Sequence variants of a minibinder against a predicted transcriptional regulator

The target was a predicted transcriptional regulator from Actinomycetes.

Target sequence: MAGRTHPRPSGGLENEVVACLAAADGPMTAAQVQAELGDDLAYTTILTTLRRLHEKQALTRVPRGRAYAYQLVGSLSETQAGLTARQMQKLLDAGTDRARVLSQFVGTLDEDSERILRELLARHPGPDQTTPASDAQEQGPQ

Starting minibinder: SMSLPDQLFQLFAEEAEQMQDGMSPSDKESMRRIGEVMAMEPDEDREESLEEYVRRTREAFRELRRRGSKAADELQAAFERALRQLRAAA

Structure prediction before any mutation:
């Protein structure tokens, strides 16, 4: 049986690459990821996926010889949550009525999710109250 | 809002994927070497211009030829097609 005879769903390669990196003992080059996922994927496709994940800040990279080696910034679950949150933000930014979209989204939440969201919002400072008080090079929370 | 070098790499990567099935292991090594060159940022403090990116990529193809790569001409043809496509869209 060919191990990758089925086309990957859109976004499926990103998830496989993230899972591959999460299982690794350290940073991996595109060649190493390709070796793990199978030769049916072109090297440049793996590299494009790694570069996209790095641009989304899901990965760090270090030079290793002639290439970069990539590693997850956080755990697997944190990475997957962050990528999902980024997609949600892009959907909100693409819409024309953010308040209505958010109102309808909140209306779909079950009680546990609603409680979690309420607790998170109670801890998060509102807009206009946050100052970037750290030194110039420190990355503040967003 | 990808930089022009990133757009060029993406167009090249699309061509390279279509070439994969016909490549020997040695040809795939040549493709990997070009991908490594195209992905590395030589100056982290400054965004590289398209002209600088093209120049160093063409040098990498010359180096592949010096080392006897059979795929260098075909890979460079794909790169030059991607570059023409990028310029035509601008």
């Amino acid at each position: 049986m060919a191990g990758r005879t089925h086309p990957r769903p859109s976004g499926g390669l990103e998830n496989e690459v993230v899972a591959c990196l999460a299982a690794a003992d350290g940073p991996m080059t595109a060649a190493q990821v390709q070796a793990e996922l199978g030769d049916d994927l072109a090297y440049t496709t793996i590299l494009t996926t790694l570069r996209r994940l790095h641009e989304k800040q899901a990965l760090t990279r270090v030079p290793r010889g002639r290439a970069y080696a990539y590693q997850l910034v956080g755990s697997l679950s944190e990475t997957q949550a962050g990528l999902t949150a980024r997609q949600m933000q892009k959907l909100l930014d693409a819409g024309t009525d953010r308040a209505r979209v958010l109102s309808q989204f909140v209306g779909t939440l079950d009680e546990d999710s609603e409680r979690i969201l309420r607790e998170l919002l109670a801890r998060h400072p509102g807009p206009d109250q946050t100052t970037p008080a750290s030194d110039a090079q420190e990355q503040g929370p967003q | 809002s990808m930089s022009l070098p990133d757009q060029l790499f993406q167009l090249f990567a699309e061509e390279a994927e279509q070439m994969q099935d016909g490549m020997s292991p040695s040809d795939k090594e040549s493709m990997r070497r070009i991908g490594e060159v195209m992905a590395m940022e030589p100056d982290e403090d400054r965004e590289e211009s398209l002209e600088e990116y093209v120049r160093r990529t063409r040098e990498a193809f010359r180096e592949l030829r010096r080392r006897g790569s059979k795929a260098a001409d075909e890979l460079q043809a794909a790169f030059e097609r991607a570059l023409r496509q990028l310029r035509a869209a601008a």

The structures and the effect of every replacement were inferred from computed models of the complex, not measured.

The first variant combined A39L and M40Q in the binder, and its predicted affinity was far lower than that of the starting baseline. Binder A39, on helix 2, had rested against target L47, while M40 in the following loop lay along target R66, A67 and Y68. The variant could not be placed reliably, so the cost of extra bulk at 39 could not be separated from that of a polar amide at 40.

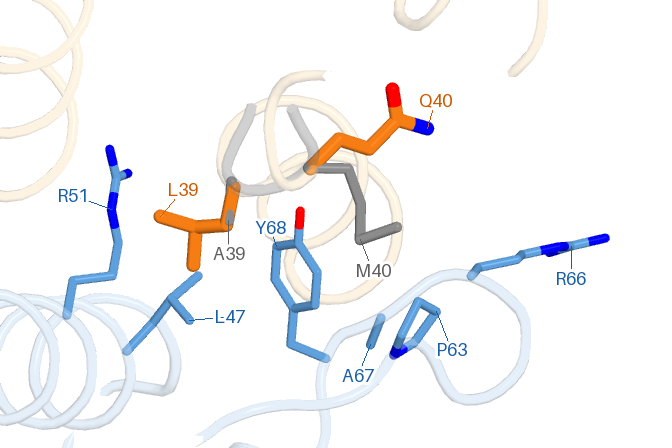
A39L and M40Q overlaid on the baseline pose near target L47, R66 and Y68, with old side chains gray, new ones orange and target residues blue. Dashes in these pictures mark polar contacts in a single prediction; a bond that most other predictions lack is treated as absent in the text.

With M31L on helix 2, the modelled interface deteriorated. The methionine had touched target T44. Branched leucine may have fitted that space less easily than a flexible chain, but there was no dependable pose to confirm it.

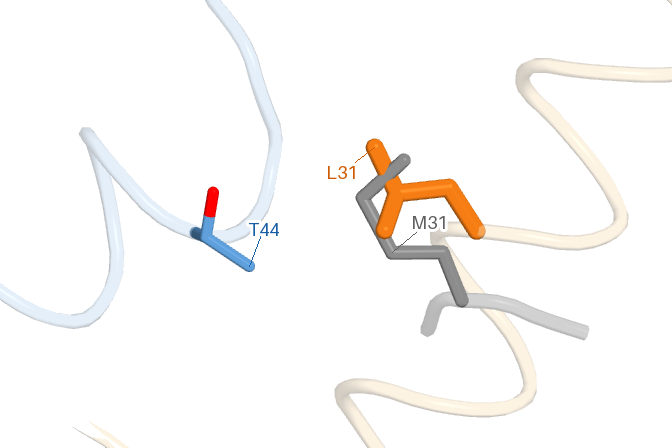
M31L beside target T44.

A16H, on helix 1, was predicted to bind worse. The alanine had only grazed target T44, and the variant's position was uncertain. A light contact need not mean spare room, and an imidazole ring may have been too large here.

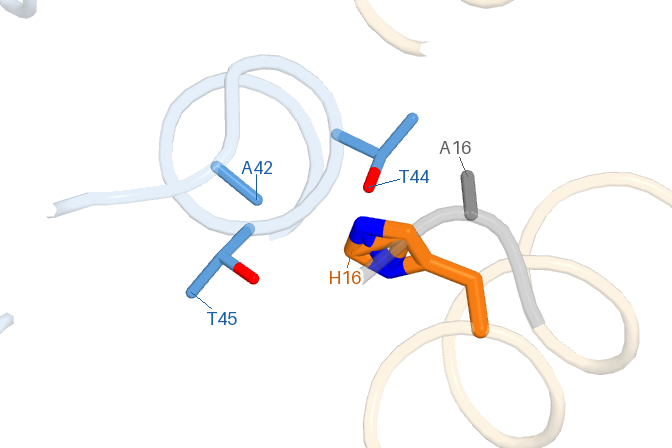
A16H with target A42, T44 and T45.

A39V on its own lowered predicted affinity. Valine might seem a natural partner for target L47, the alanine's hydrophobic neighbour, but no convincing complex emerged, and the contacts did not explain the loss in this background.

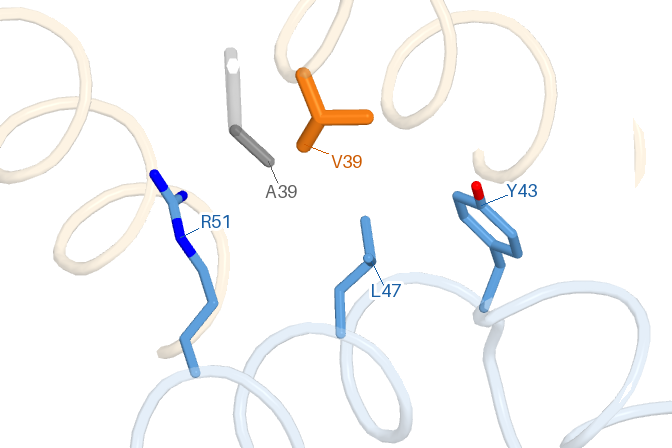
A39V near target Y43, L47 and R51.

The helix 1 replacement F9I made the modelled interface deteriorate. The phenylalanine had lain against target L47 and R51. Isoleucine's contacts could not be assigned, but it probably lacked the reach and flat surface that let a ring cover both a leucine and an arginine.

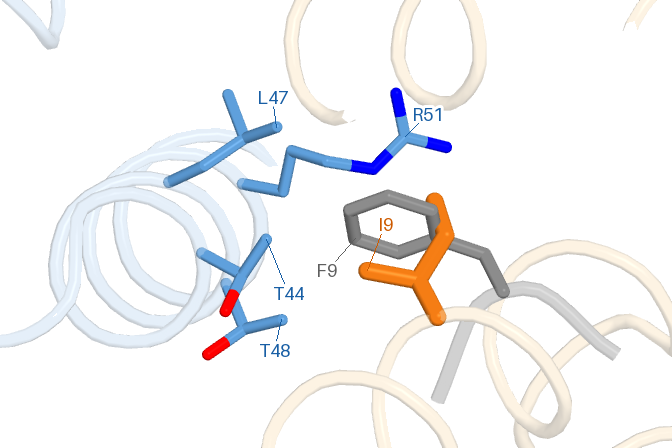
F9I among target T44, L47, T48 and R51.

Pairing E36R with E41Q gave much lower predicted affinity and no trustworthy pose. Binder E36, on helix 2, had sat against target R66 and A67. Binder E41, in the loop, had formed a salt bridge with target R61 and a backbone hydrogen bond to target Y68. Removing two acids and adding a positive charge beside these arginines was plausibly unfavourable, though neither replacement was isolated.

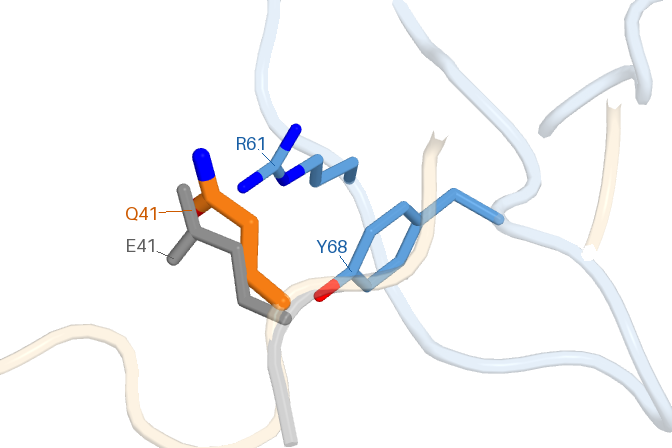
E41Q overlaid on the baseline pose, with target R61 and Y68.

A variant carrying Q20N and E41A was predicted to bind worse. Binder Q20, on helix 1, had hydrogen-bonded to the backbone of target D39 and touched target A42. Asparagine kept an amide, whereas alanine could not pair with target R61. The lost charge was a reasonable suspect, but the complex was too uncertain to settle the matter.

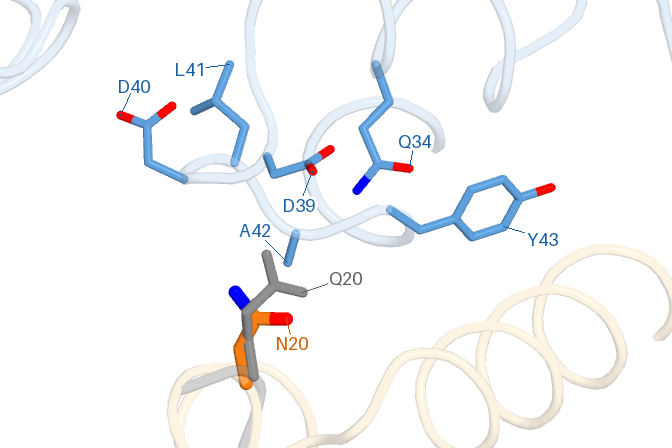
Q20N overlaid on the baseline pose near target D39, D40 and A42.

With A13L and Q20M, both on helix 1, the modelled interface deteriorated sharply, leaving no clear binding mode. Binder A13 had just brushed target T44 and T48, so leucine may have crowded them. Methionine at 20 also could not donate the hydrogen bond to the target backbone. Either or both could have mattered.

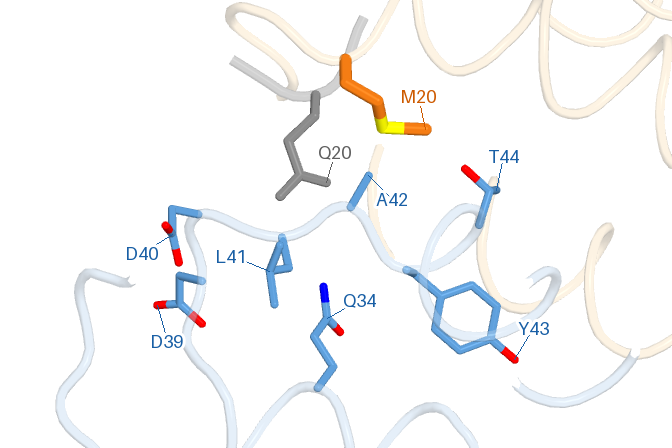
Q20M beside target D39, D40 and A42.

Predicted affinity was lower for M31N, which could not be positioned with confidence. Like leucine, asparagine is shorter than the methionine that had reached target T44. Since both a hydrophobic and a polar replacement fell short, length or flexibility may have counted for more than polarity.

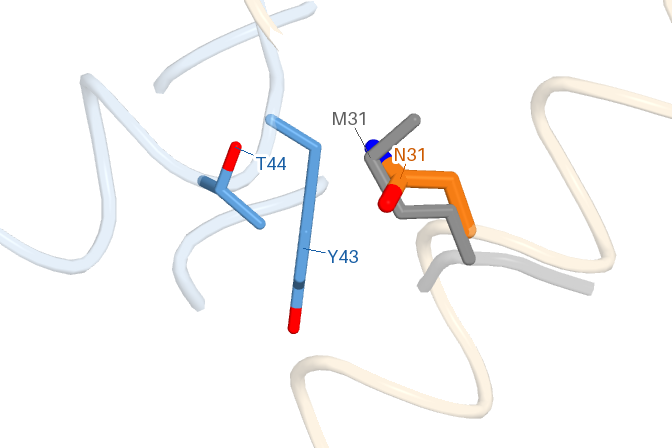
M31N with target Y43 and T44.

E36D was predicted to bind far better and became the baseline. Glutamate had merely leaned on target R66 and A67, whereas aspartate formed a salt bridge with R66, hydrogen-bonded to target Y43 and packed against both. Removing one methylene apparently put the same charge where both partners could use it. Elsewhere, binder E29 paired with target R66, binder Q10 bonded to target R52, and binder Q20 added a bond to the backbone of target D40, although binder M31 left target T44.

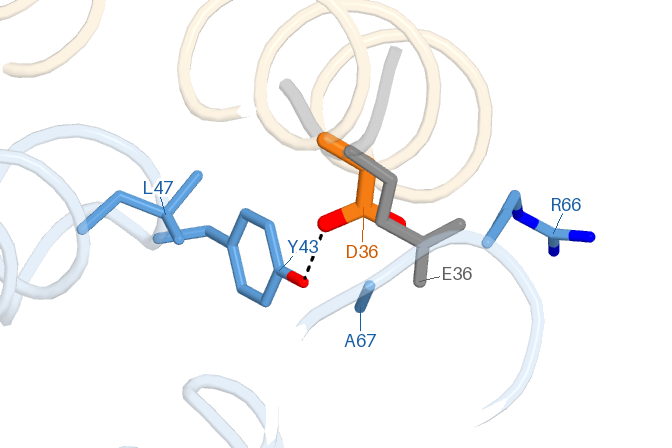
E36D among target Y43, R66 and A67.

Adding Q20H and D36G to this baseline made predicted affinity far lower, with no reliable pose. Glycine removed the carboxylate that had engaged target Y43 and R66, and it also tends to destabilise helices. Histidine may not have reproduced the amide's bonds to the backbone of target D39 and D40. Their separate shares were unknown.

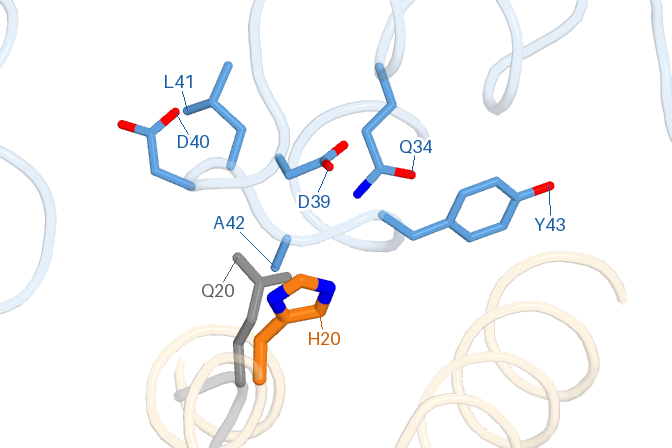
Q20H overlaid on the baseline pose beside target D39, D40 and A42.

A39V, now tried with binder D36 present, left predicted affinity about the same and was not kept. Valine still touched target L47 but lacked the alanine's backbone hydrogen bond to target R51. Binder M31 and D36 gained packing on target T44 and A67 respectively, while binder Q10, E17 and Q20 gave up hydrogen bonds, perhaps an even trade. The contrast with the earlier A39V showed how an outcome could depend on the surrounding sequence.

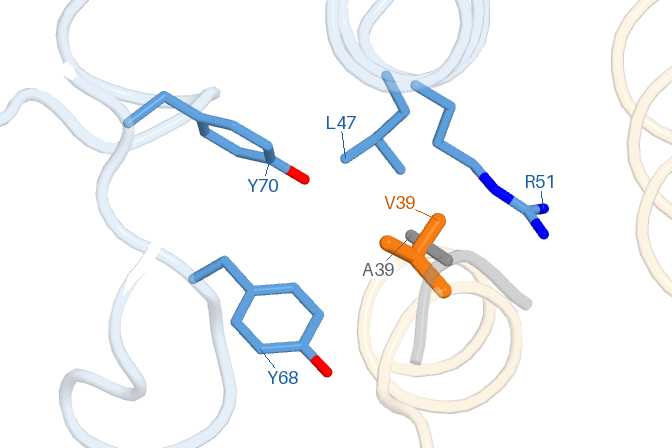
A39V with target L47, R51, Y68 and Y70.

When Q20N and A39V were combined, the modelled interface improved, and both were carried forward. Binder N20 kept the glutamine's bonds to the backbone of target D39 and D40 and its contact with A42, while binder V39 reached target Y68 as well as L47. Binder K28 gained a bond to the backbone of target D39, and binder D6 and A16 settled against target R51 and T44, although binder Q10 and E17 lost contacts. Since valine alone had been neutral, asparagine made the difference in its presence, possibly because the shorter amide let the binder sit closer.

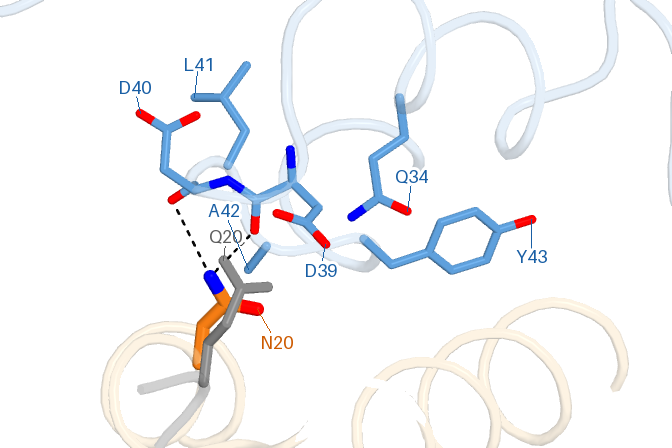
Q20N next to target D39, D40 and A42.

The variant with E17Y and K28R was predicted to bind far worse. Binder E17, on helix 1, had only skimmed target A42, T44 and T45. Binder K28, on helix 2, had held target D39 through a salt bridge and a bond to its backbone. A bulky ring or a broader cationic group might have disturbed this area, but no credible pose was available to tell which.

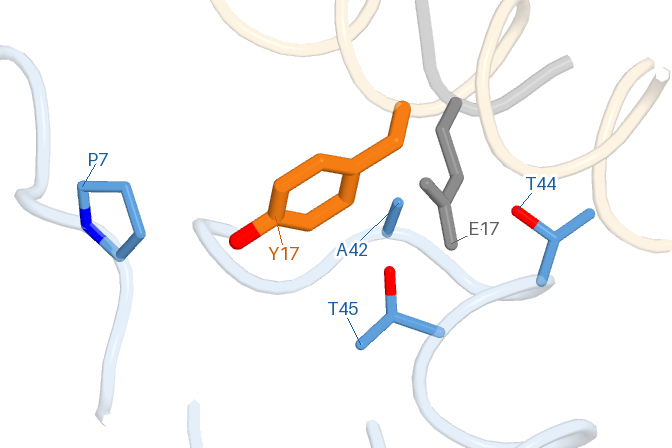
E17Y near target A42, T44 and T45.

D6H with V39I left the modelled interface about as good as before, and the baseline stood. On helix 1, histidine still touched target R51, losing the aspartate's salt bridge but also its like-charge approach to target E55. Isoleucine kept target L47 and Y68 and added R51. The larger branched side chain thus seemed to fit, though opposing effects may have cancelled.

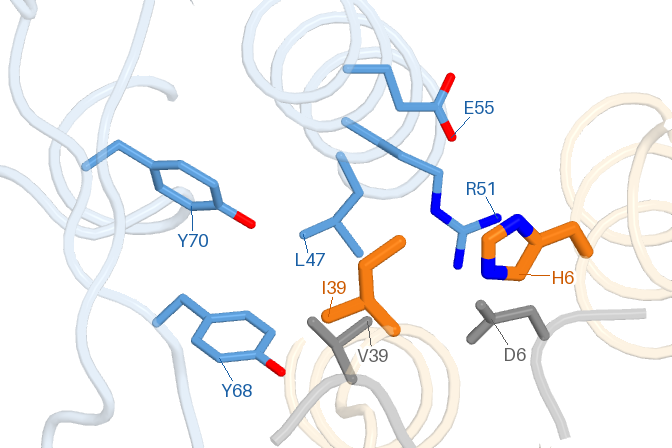
V39I and D6H with target L47, R51, E55 and Y68.

Predicted affinity was far lower with D36S. Serine preserved the hydrogen bond to target Y43 but lost the salt bridge with R66 and the packing on Y43, R66 and A67. Binder D6, F12 and E44 also lost contacts. This single replacement suggested that a hydrogen bond alone was insufficient at 36, and that the well-placed charge mattered.

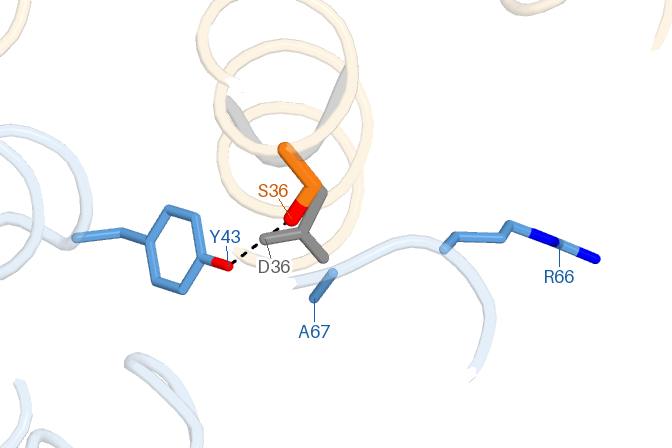
D36S beside target Y43, R66 and A67.

The combination of D6E and E44D was predicted to bind about equally well and was not adopted. Binder E6 lost the salt bridge to target R51 while staying near target E55. In the binder's loop, E44 had paired with target R61 and bonded to Y68, whereas the shorter aspartate made no consistent contact. Those salt bridges therefore seemed to contribute little, as is common for exposed ion pairs.

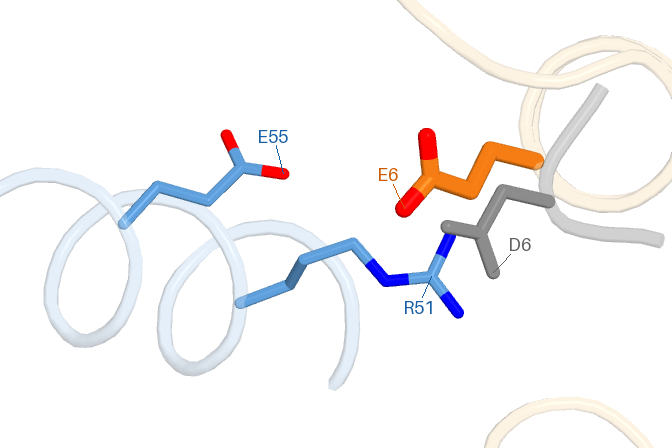
D6E with target R51 and E55.

E17I together with N20R caused the modelled interface to deteriorate severely, and the binder's placement became unclear. Binder E17 had made only marginal contact, while N20 had bonded to the backbone of target D39 and D40. Arginine might look attractive beside those acids, but it may have been too long for a site that suited a compact amide. Isoleucine could also have contributed.

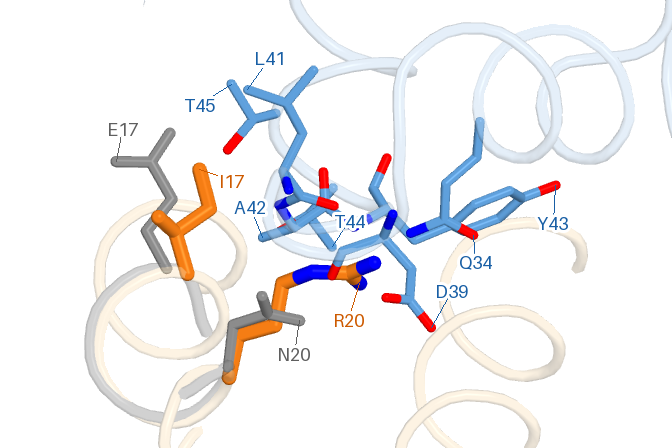
N20R and E17I overlaid on the baseline pose near target D39, A42, T44 and T45.

A16S made no real difference to predicted affinity, so alanine stayed. Serine exchanged packing against target T44 for a hydrogen bond to it, and binder E44 lost its salt bridge with target R61. Taken with A16H, this suggested that small size mattered more than polarity at 16.

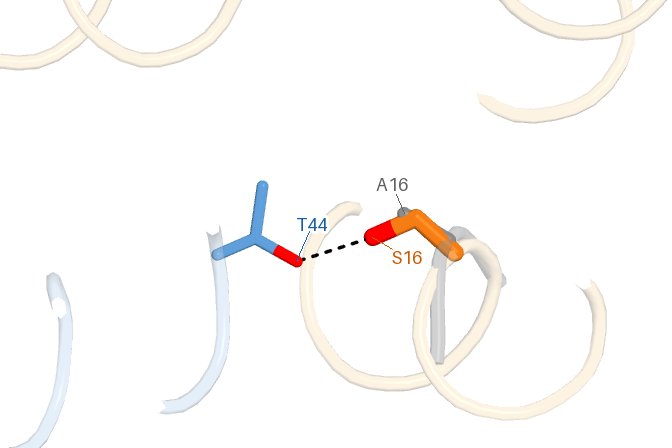
A16S beside target T44.

The best design overall carried Q20N, E36D and A39V. It had a confidently modelled interface and was predicted to bind far better than the start.

Final sequence: SMSLPDQLFQLFAEEAEQMNDGMSPSDKESMRRIGDVMVMEPDEDREESLEEYVRRTREAFRELRRRGSKAADELQAAFERALRQLRAAA

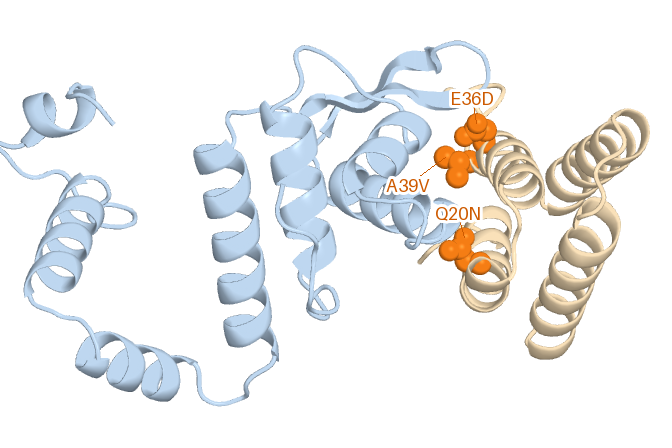
The final complex, with the target pale blue, the binder pale orange, and the side chains from Q20N, E36D and A39V as orange spheres.

For this target, the predictions most clearly favoured aspartate at binder position 36, engaging target Y43 and R66 together. Both the longer glutamate and the uncharged serine did much worse. They also favoured an amide at 20 facing the backbone of target D39 and D40, best as asparagine alongside valine at 39 against target L47 and Y68. Branched hydrophobic residues at 39 were tolerated only in variants that already had binder D36.

Around those positions, the predictions favoured keeping phenylalanine at 9 and methionine at 31, at least in the starting background, and a small residue at 16 against target T44. Binder E41 opposite target R61 and binder K28 opposite target D39 looked worth preserving, though they were only changed in pairs, while positions 6 and 44 appeared permissive. The changes to avoid were loss of the acid at 36 and, on less direct evidence, added positive charge near the target's arginines or bulky replacements at binder positions 13, 17 and 20.